# Side-chain changes in a minibinder against the toxin RelE

The target is the addiction module toxin RelE.

Target sequence: MRVEYDPDFLKQLKKLDVRIRNRFKKVIIIFSKDPNNSVLNNHKLKDEWVGYRSIDVTNDYRAIYEEVKVGNETFAYFSAFGTHEELYSSIN

Starting minibinder sequence: MSVEVKEVSKDENGNIYVDLELYDDNGDEYYDFSLKASLEELKESLKDFLFVFADVSEEEIDEVAKEAIELIKEKLQ

All structures here are computed, and the effects on binding are predictions that no experiment has tested.

## Binder strand 3 and helix 1

The first mutant combines Ser34Glu and Val52Phe. In the starting design, binder Ser34 pairs its backbone with target Val3 and Tyr5, while binder Val52 rests against target Leu13, Lys14 and Arg21. The pair is predicted to weaken binding greatly, so the starting design remains the running best. No reliable binding geometry emerges. Phenylalanine may be too large for the valine's site, but either change could be responsible.

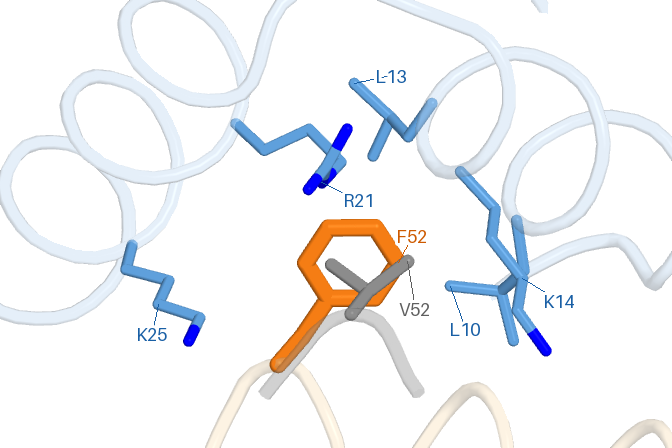
Val52Phe is shown near target Leu13, Lys14 and Arg21, with the old side chain in gray, the new one in orange and target residues in blue. The close-ups each come from a single predicted structure, whose polar contacts are dashed; the text counts only contacts that most of the models share.

Lys36Tyr replaces a binder lysine that touches target Glu4 and Tyr77, and Phe53Tyr alters a ring set against target Tyr5, Phe24 and Lys25. This mutant is predicted to be severely damaging. It cannot be placed on the target with confidence. One possibility is that the added hydroxyl at position 53 is costly to bury.

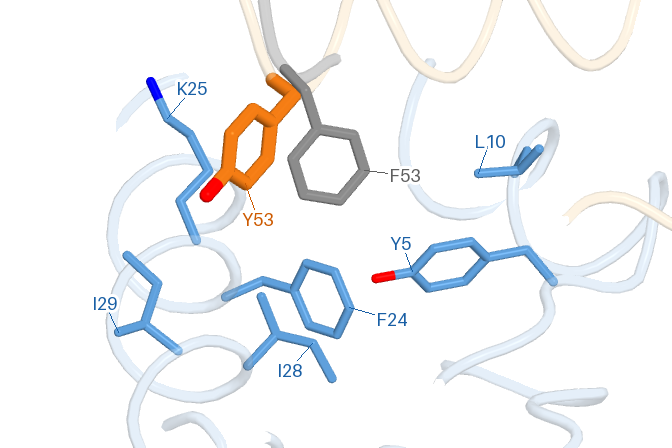
Phe53Tyr is shown among target Tyr5, Phe24, Lys25 and Ile28.

Tyr31His and Phe33His exchange two rings on strand 3, the first grazing target Lys25 and the second target Val3 and Tyr5. The changes are predicted to be tolerated, without clear gain, and are not kept. Binder His31 meets target Ile29, and His33 packs against and hydrogen-bonds to target Tyr5. Flat polar rings can apparently serve at these positions.

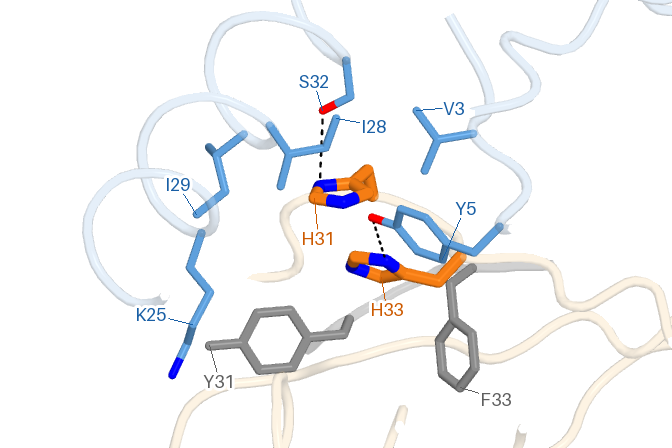
Tyr31His and Phe33His appear with target Val3, Tyr5, Lys25 and Ile29.

Phe33Leu changes the same lightly engaged phenylalanine, alongside Glu41Ile at a helix position that just reaches target Pro7. Together they are predicted to impair binding. Binder Ile41 settles against Pro7, but Leu33 only skims target Tyr5, and binder Ser34 loses its backbone pairing. A ring at position 33 may help hold the strand in place.

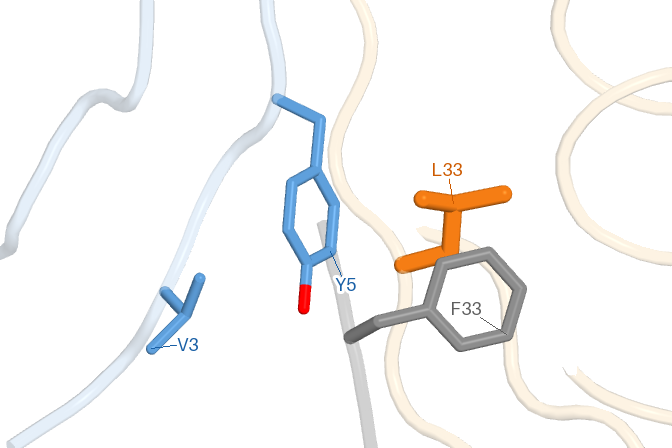
Phe33Leu is drawn beside target Val3 and Tyr5.

## Binder strand 2 and target Arg2

Val18Ala alters a residue with no lasting target contact, while Asp19Tyr replaces one that forms a salt bridge with target Arg2. The mutant is predicted to strengthen binding and becomes the running best. Binder Tyr19 lies against Arg2, which also gains a salt bridge from binder Glu7 and a hydrogen bond from binder Tyr17. Surrounding the arginine with both aromatic and acidic groups plausibly helps, although Ala18 may contribute.

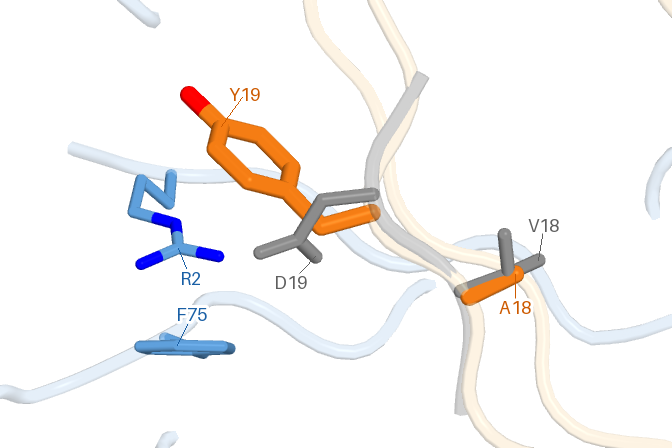
Val18Ala and Asp19Tyr are shown with target Arg2 and Phe75.

On this background, Lys10Ile changes a residue that makes no consistent contact, and Tyr17Arg replaces the tyrosine touching target Arg2 and Phe75. Binding is predicted to be essentially unchanged, and the mutant is set aside. Binder Arg17 forms a salt bridge with target Glu4 and touches target Val70, while binder Glu7 lets go of Arg2. The gains and losses may cancel.

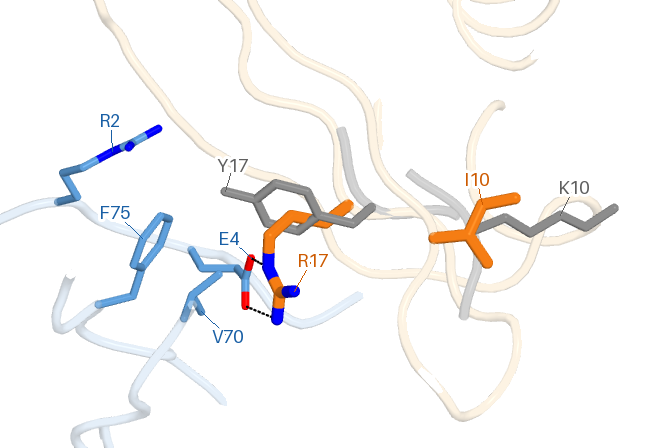
Lys10Ile and Tyr17Arg appear with target Arg2, Glu4, Val70 and Phe75.

## The helix face and the strand aromatics

Asp48Glu lengthens the binder's salt-bridge partner for target Lys14, and Val52Tyr enlarges the residue lying against target Leu13, Lys14 and Arg21. The combination is predicted to impair binding severely. The binder shifts: Tyr52 meets target Leu10, Lys11 and Lys14, Glu48 makes no salt bridge, and the strand pairing partly opens. As with Val52Phe, a large ring may not fit the original site.

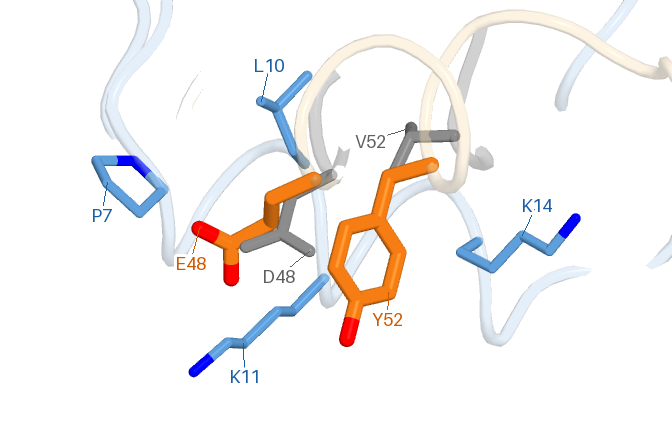
Asp48Glu and Val52Tyr are shown near target Leu10, Lys11 and Lys14, with the old binder superimposed on the new pose.

In the running best, binder Tyr31 touches target Ile29 and binder Glu41 touches target Pro7. Trimming both, through Tyr31Phe and Glu41Asp, is predicted to weaken binding. Neither new side chain stays in contact with the target, which suggests that even conservative changes can forfeit useful packing.

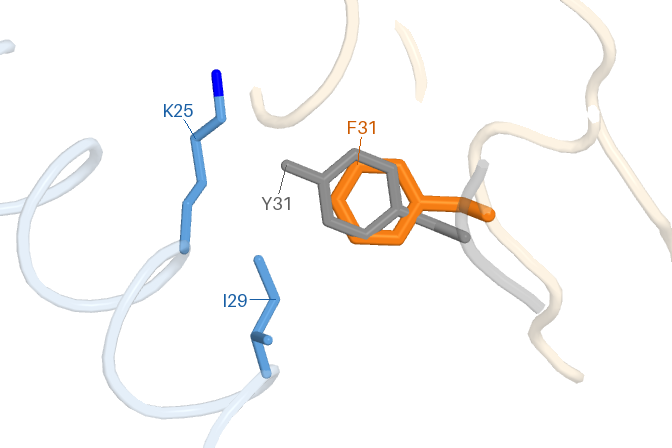
Tyr31Phe is drawn with target Lys25 and Ile29.

Phe51Lys and Phe53His replace two helix rings, the first covering target Lys14 and the second target Phe24 and Lys25. The result is predicted to be highly damaging, and the model finds no dependable pose. A lysine beside Lys14 could be repelled, and histidine offers less nonpolar surface to Phe24.

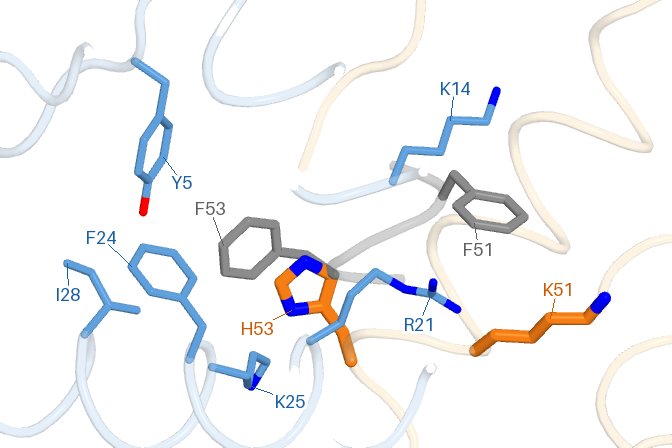
Phe51Lys and Phe53His appear among target Lys14, Arg21, Phe24 and Lys25.

Tyr31Phe, at the contact with target Ile29, is next paired with Asp48Phe, at the salt bridge to target Lys14. These changes are predicted to weaken binding sharply. The binder's placement becomes uncertain. Because the earlier mutant containing Phe31 suffers less, suspicion falls on exchanging the acid at position 48 for a bulky, uncharged ring.

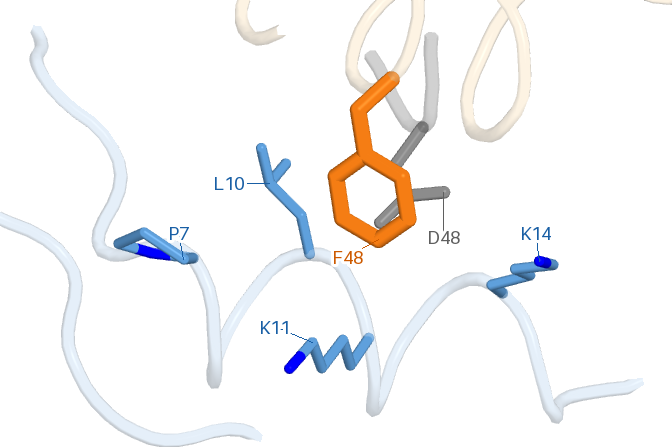
Asp48Phe is shown beside target Leu10, Lys11 and Lys14.

Tyr31Gln and Phe33Val replace the binder rings that rest on target Ile29 and Tyr5, respectively. This pair is predicted to impair binding greatly. Neither replacement holds a target contact, and binder Ser34 loses its backbone bond to target Val3. The rings probably support the paired strand as well as providing packing.

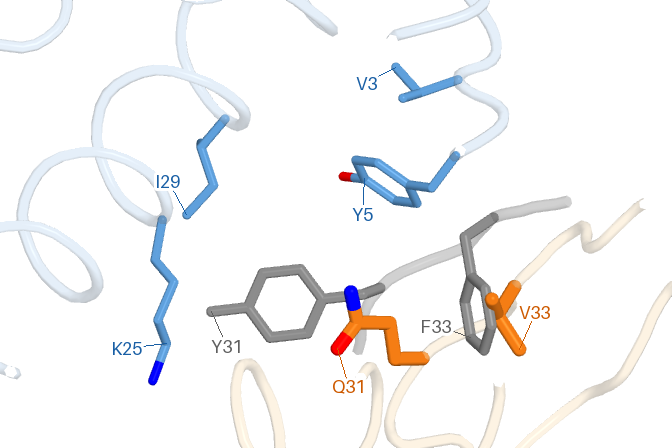
Tyr31Gln and Phe33Val are drawn with target Val3, Tyr5 and Ile29.

Asp48Trp changes the acid paired with target Lys14, and Phe53Gln the ring against target Phe24 and Lys25. The mutant is predicted to be very damaging. No trustworthy complex is obtained, so the cause is conjectural, but it gives up both a complementary charge and a hydrophobic contact.

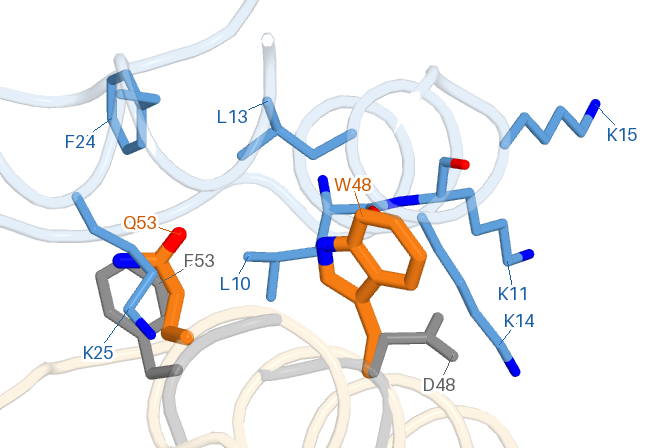
Asp48Trp and Phe53Gln are overlaid on the earlier design's pose, near target Lys14, Phe24 and Lys25.

Binder Tyr19 lies against target Arg2, and binder Tyr31 against target Ile29. Introducing Tyr19Arg and Tyr31Gly is predicted to weaken binding substantially. Arg19 brings a positive charge close to Arg2, whose salt bridge with binder Glu7 disappears, and Gly31 has no side chain to reach Ile29. Repulsion and lost packing probably both contribute.

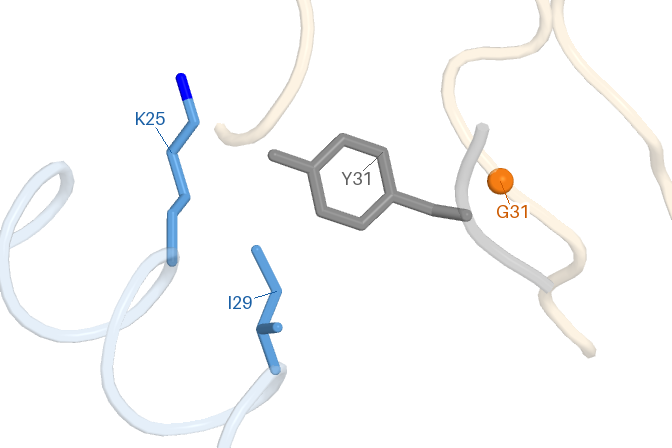
Tyr31Gly appears with target Lys25 and Ile29.

## The paired strand and the helix phenylalanines

Tyr17Phe removes the hydroxyl from a binder residue hydrogen-bonded to target Arg2, while Ser34Phe enlarges the strand-pairing residue beside target Glu4. Together they are predicted to be strongly damaging. Binder Phe34 touches Arg2 and Glu4, but Phe17 disengages, and binder Glu7 and Tyr19 both leave Arg2. The new ring at position 34 may crowd out the arginine's other partners.

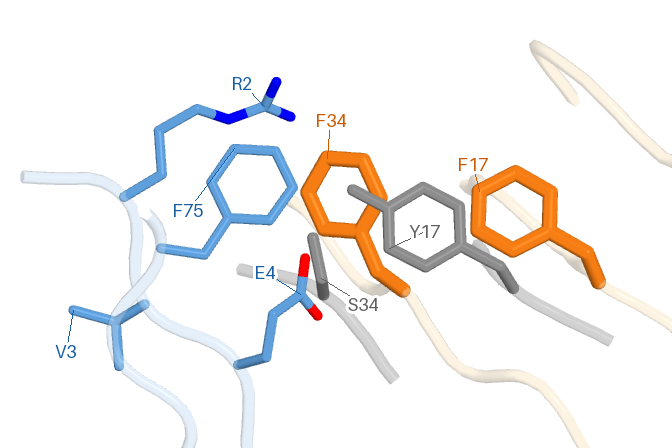
Tyr17Phe and Ser34Phe are shown with target Arg2, Glu4 and Phe75.

Phe49Lys replaces a ring seated on target Tyr5 and Leu10, and Phe51Trp enlarges the one on target Lys14. The changes are predicted to impair binding severely, leaving no well-defined pose. Burying a charge against Tyr5 and Leu10 is a likely cost, though the tryptophan's bulk may also matter.

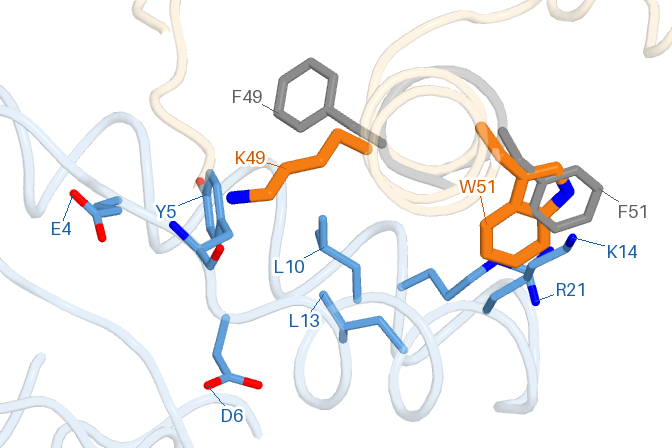
Phe49Lys and Phe51Trp are superimposed on the earlier design's pose, beside target Tyr5, Leu10 and Lys14.

Ser34Arg and Phe53Lys put positive charges where the binder pairs with the target strand and where it meets target Phe24 and Lys25. This mutant is predicted to weaken binding greatly. Its contacts cannot be assigned reliably. Arginine may be too large for position 34, as glutamate and phenylalanine may be, while lysine seems a poor match for Phe24 and the like-charged Lys25.

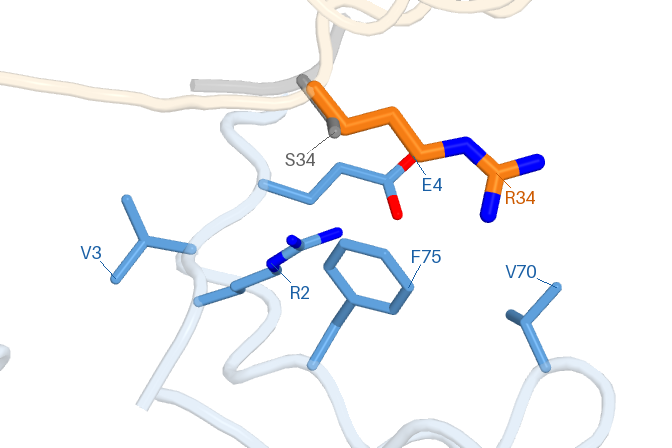
Ser34Arg is drawn among target Arg2, Val3, Glu4 and Phe75.

Glu7Tyr replaces the binder acid bridging to target Arg2, and Phe53Leu the ring on target Phe24 and Lys25. The pair is predicted to be highly damaging. Binder Tyr7 makes no stable contact, and binder Tyr31 leaves target Ile29, yet Leu53 packs against target Tyr5, Phe24 and Lys25. The contacts do not fully explain so large an effect, since the Lys10Ile and Tyr17Arg mutant loses the same salt bridge without a net penalty.

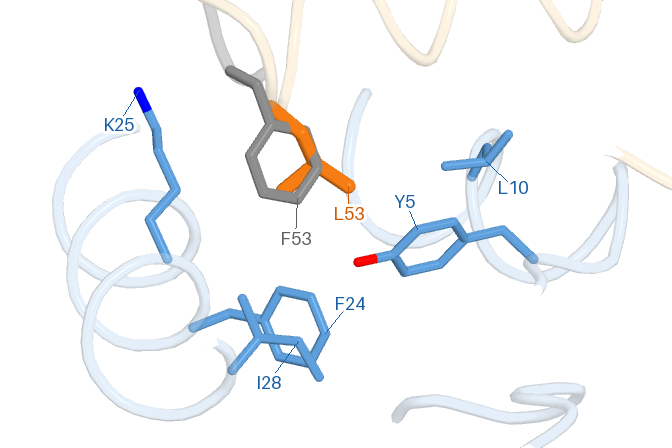
Phe53Leu appears with target Tyr5, Phe24 and Lys25.

## Around target Glu4 and Pro7

Tyr17Arg again replaces the tyrosine touching target Arg2 and Phe75, this time with Val56Ala, at a loop position without steady contact. The mutant is predicted to be advantageous and becomes the running best. Binder Arg17 bridges to target Glu4 and touches target Val70, while binder Ser34 adds a hydrogen bond to Glu4 and packing against Phe75. The same contacts arise with Lys10Ile, and Ala56 makes no lasting contact, so the difference may reflect an indirect effect of position 10 or 56.

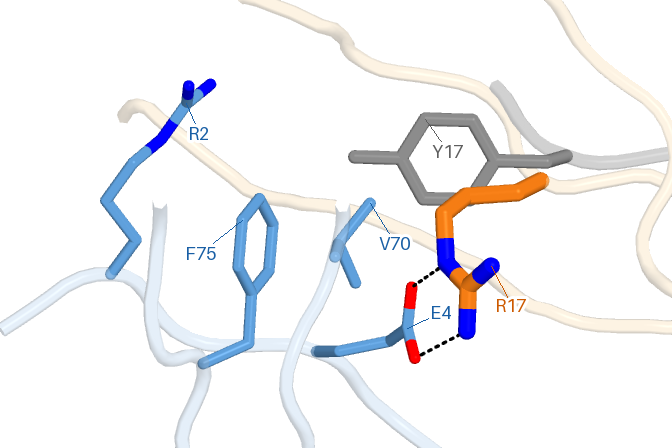
Tyr17Arg is shown with target Arg2, Glu4, Val70 and Phe75.

Ser38Pro changes a loop residue that holds no target contact, and Ser45Val a helix residue touching target Pro7. Together they are predicted to improve binding, and both are carried forward. Binder Val45 keeps the contact with Pro7, and binder Tyr31 gains packing against target Lys25 and Ile28. Valine plausibly suits the nonpolar proline ring, while Pro38 may stiffen the binder's loop; their contributions cannot be separated.

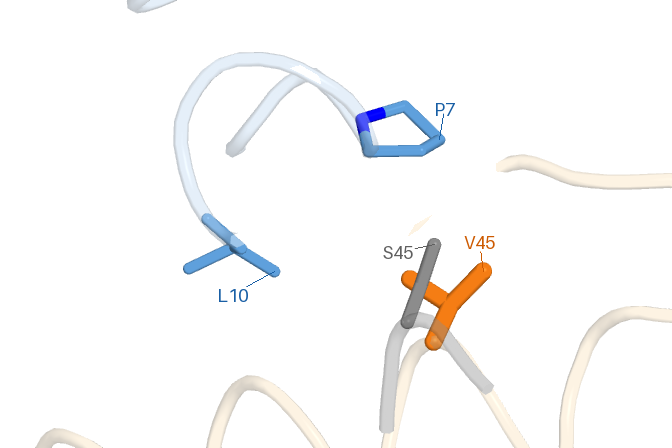
Ser45Val is drawn beside target Pro7 and Leu10.

## The interface as a whole

The overall best design carries Tyr17Arg, Val18Ala, Asp19Tyr, Ser38Pro, Ser45Val and Val56Ala. Its interface is modeled with confidence, and it is predicted to bind far better than the starting design.

Final sequence: MSVEVKEVSKDENGNIRAYLELYDDNGDEYYDFSLKAPLEELKEVLKDFLFVFADASEEEIDEVAKEAIELIKEKLQ

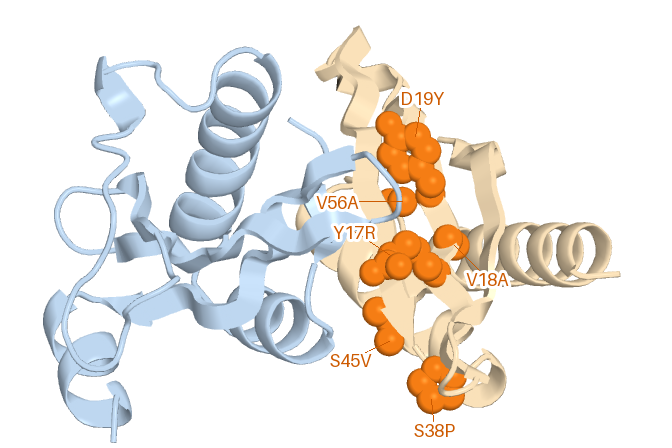
The final complex is shown with the target in pale blue, the binder in pale orange and the side chains that differ from the start as orange spheres.

The predictions favor a binder strand whose backbone pairs with target Val3 and Tyr5, with a small serine at binder position 34. Nearby, they favor Phe33 against target Tyr5 and Tyr31 against target Lys25, Ile28 and Ile29, although histidines at both positions are tolerated in the starting design. The charged residues in this part of the target are best met by complementary partners: binder Glu7 and Tyr19 for target Arg2, and binder Arg17 for target Glu4.

On the binder helix, the favored face is largely nonpolar. Val45 meets target Pro7, Phe49 covers target Tyr5 and Leu10, a compact Val52 fits by target Leu13, and Phe53 rests on target Phe24 and Lys25. Binder Asp48 and Phe51 give target Lys14 an opposite charge and a surface to lie against.

Because changes come in pairs, the preference at any one position is an inference. With that caution, the predictions favor avoiding bulk at binder positions 34 and 52, positive charge facing target Arg2 or Lys14, non-aromatic residues at binder positions 31 and 33, and replacement of binder Asp48 or the helix phenylalanines at 49, 51 and 53.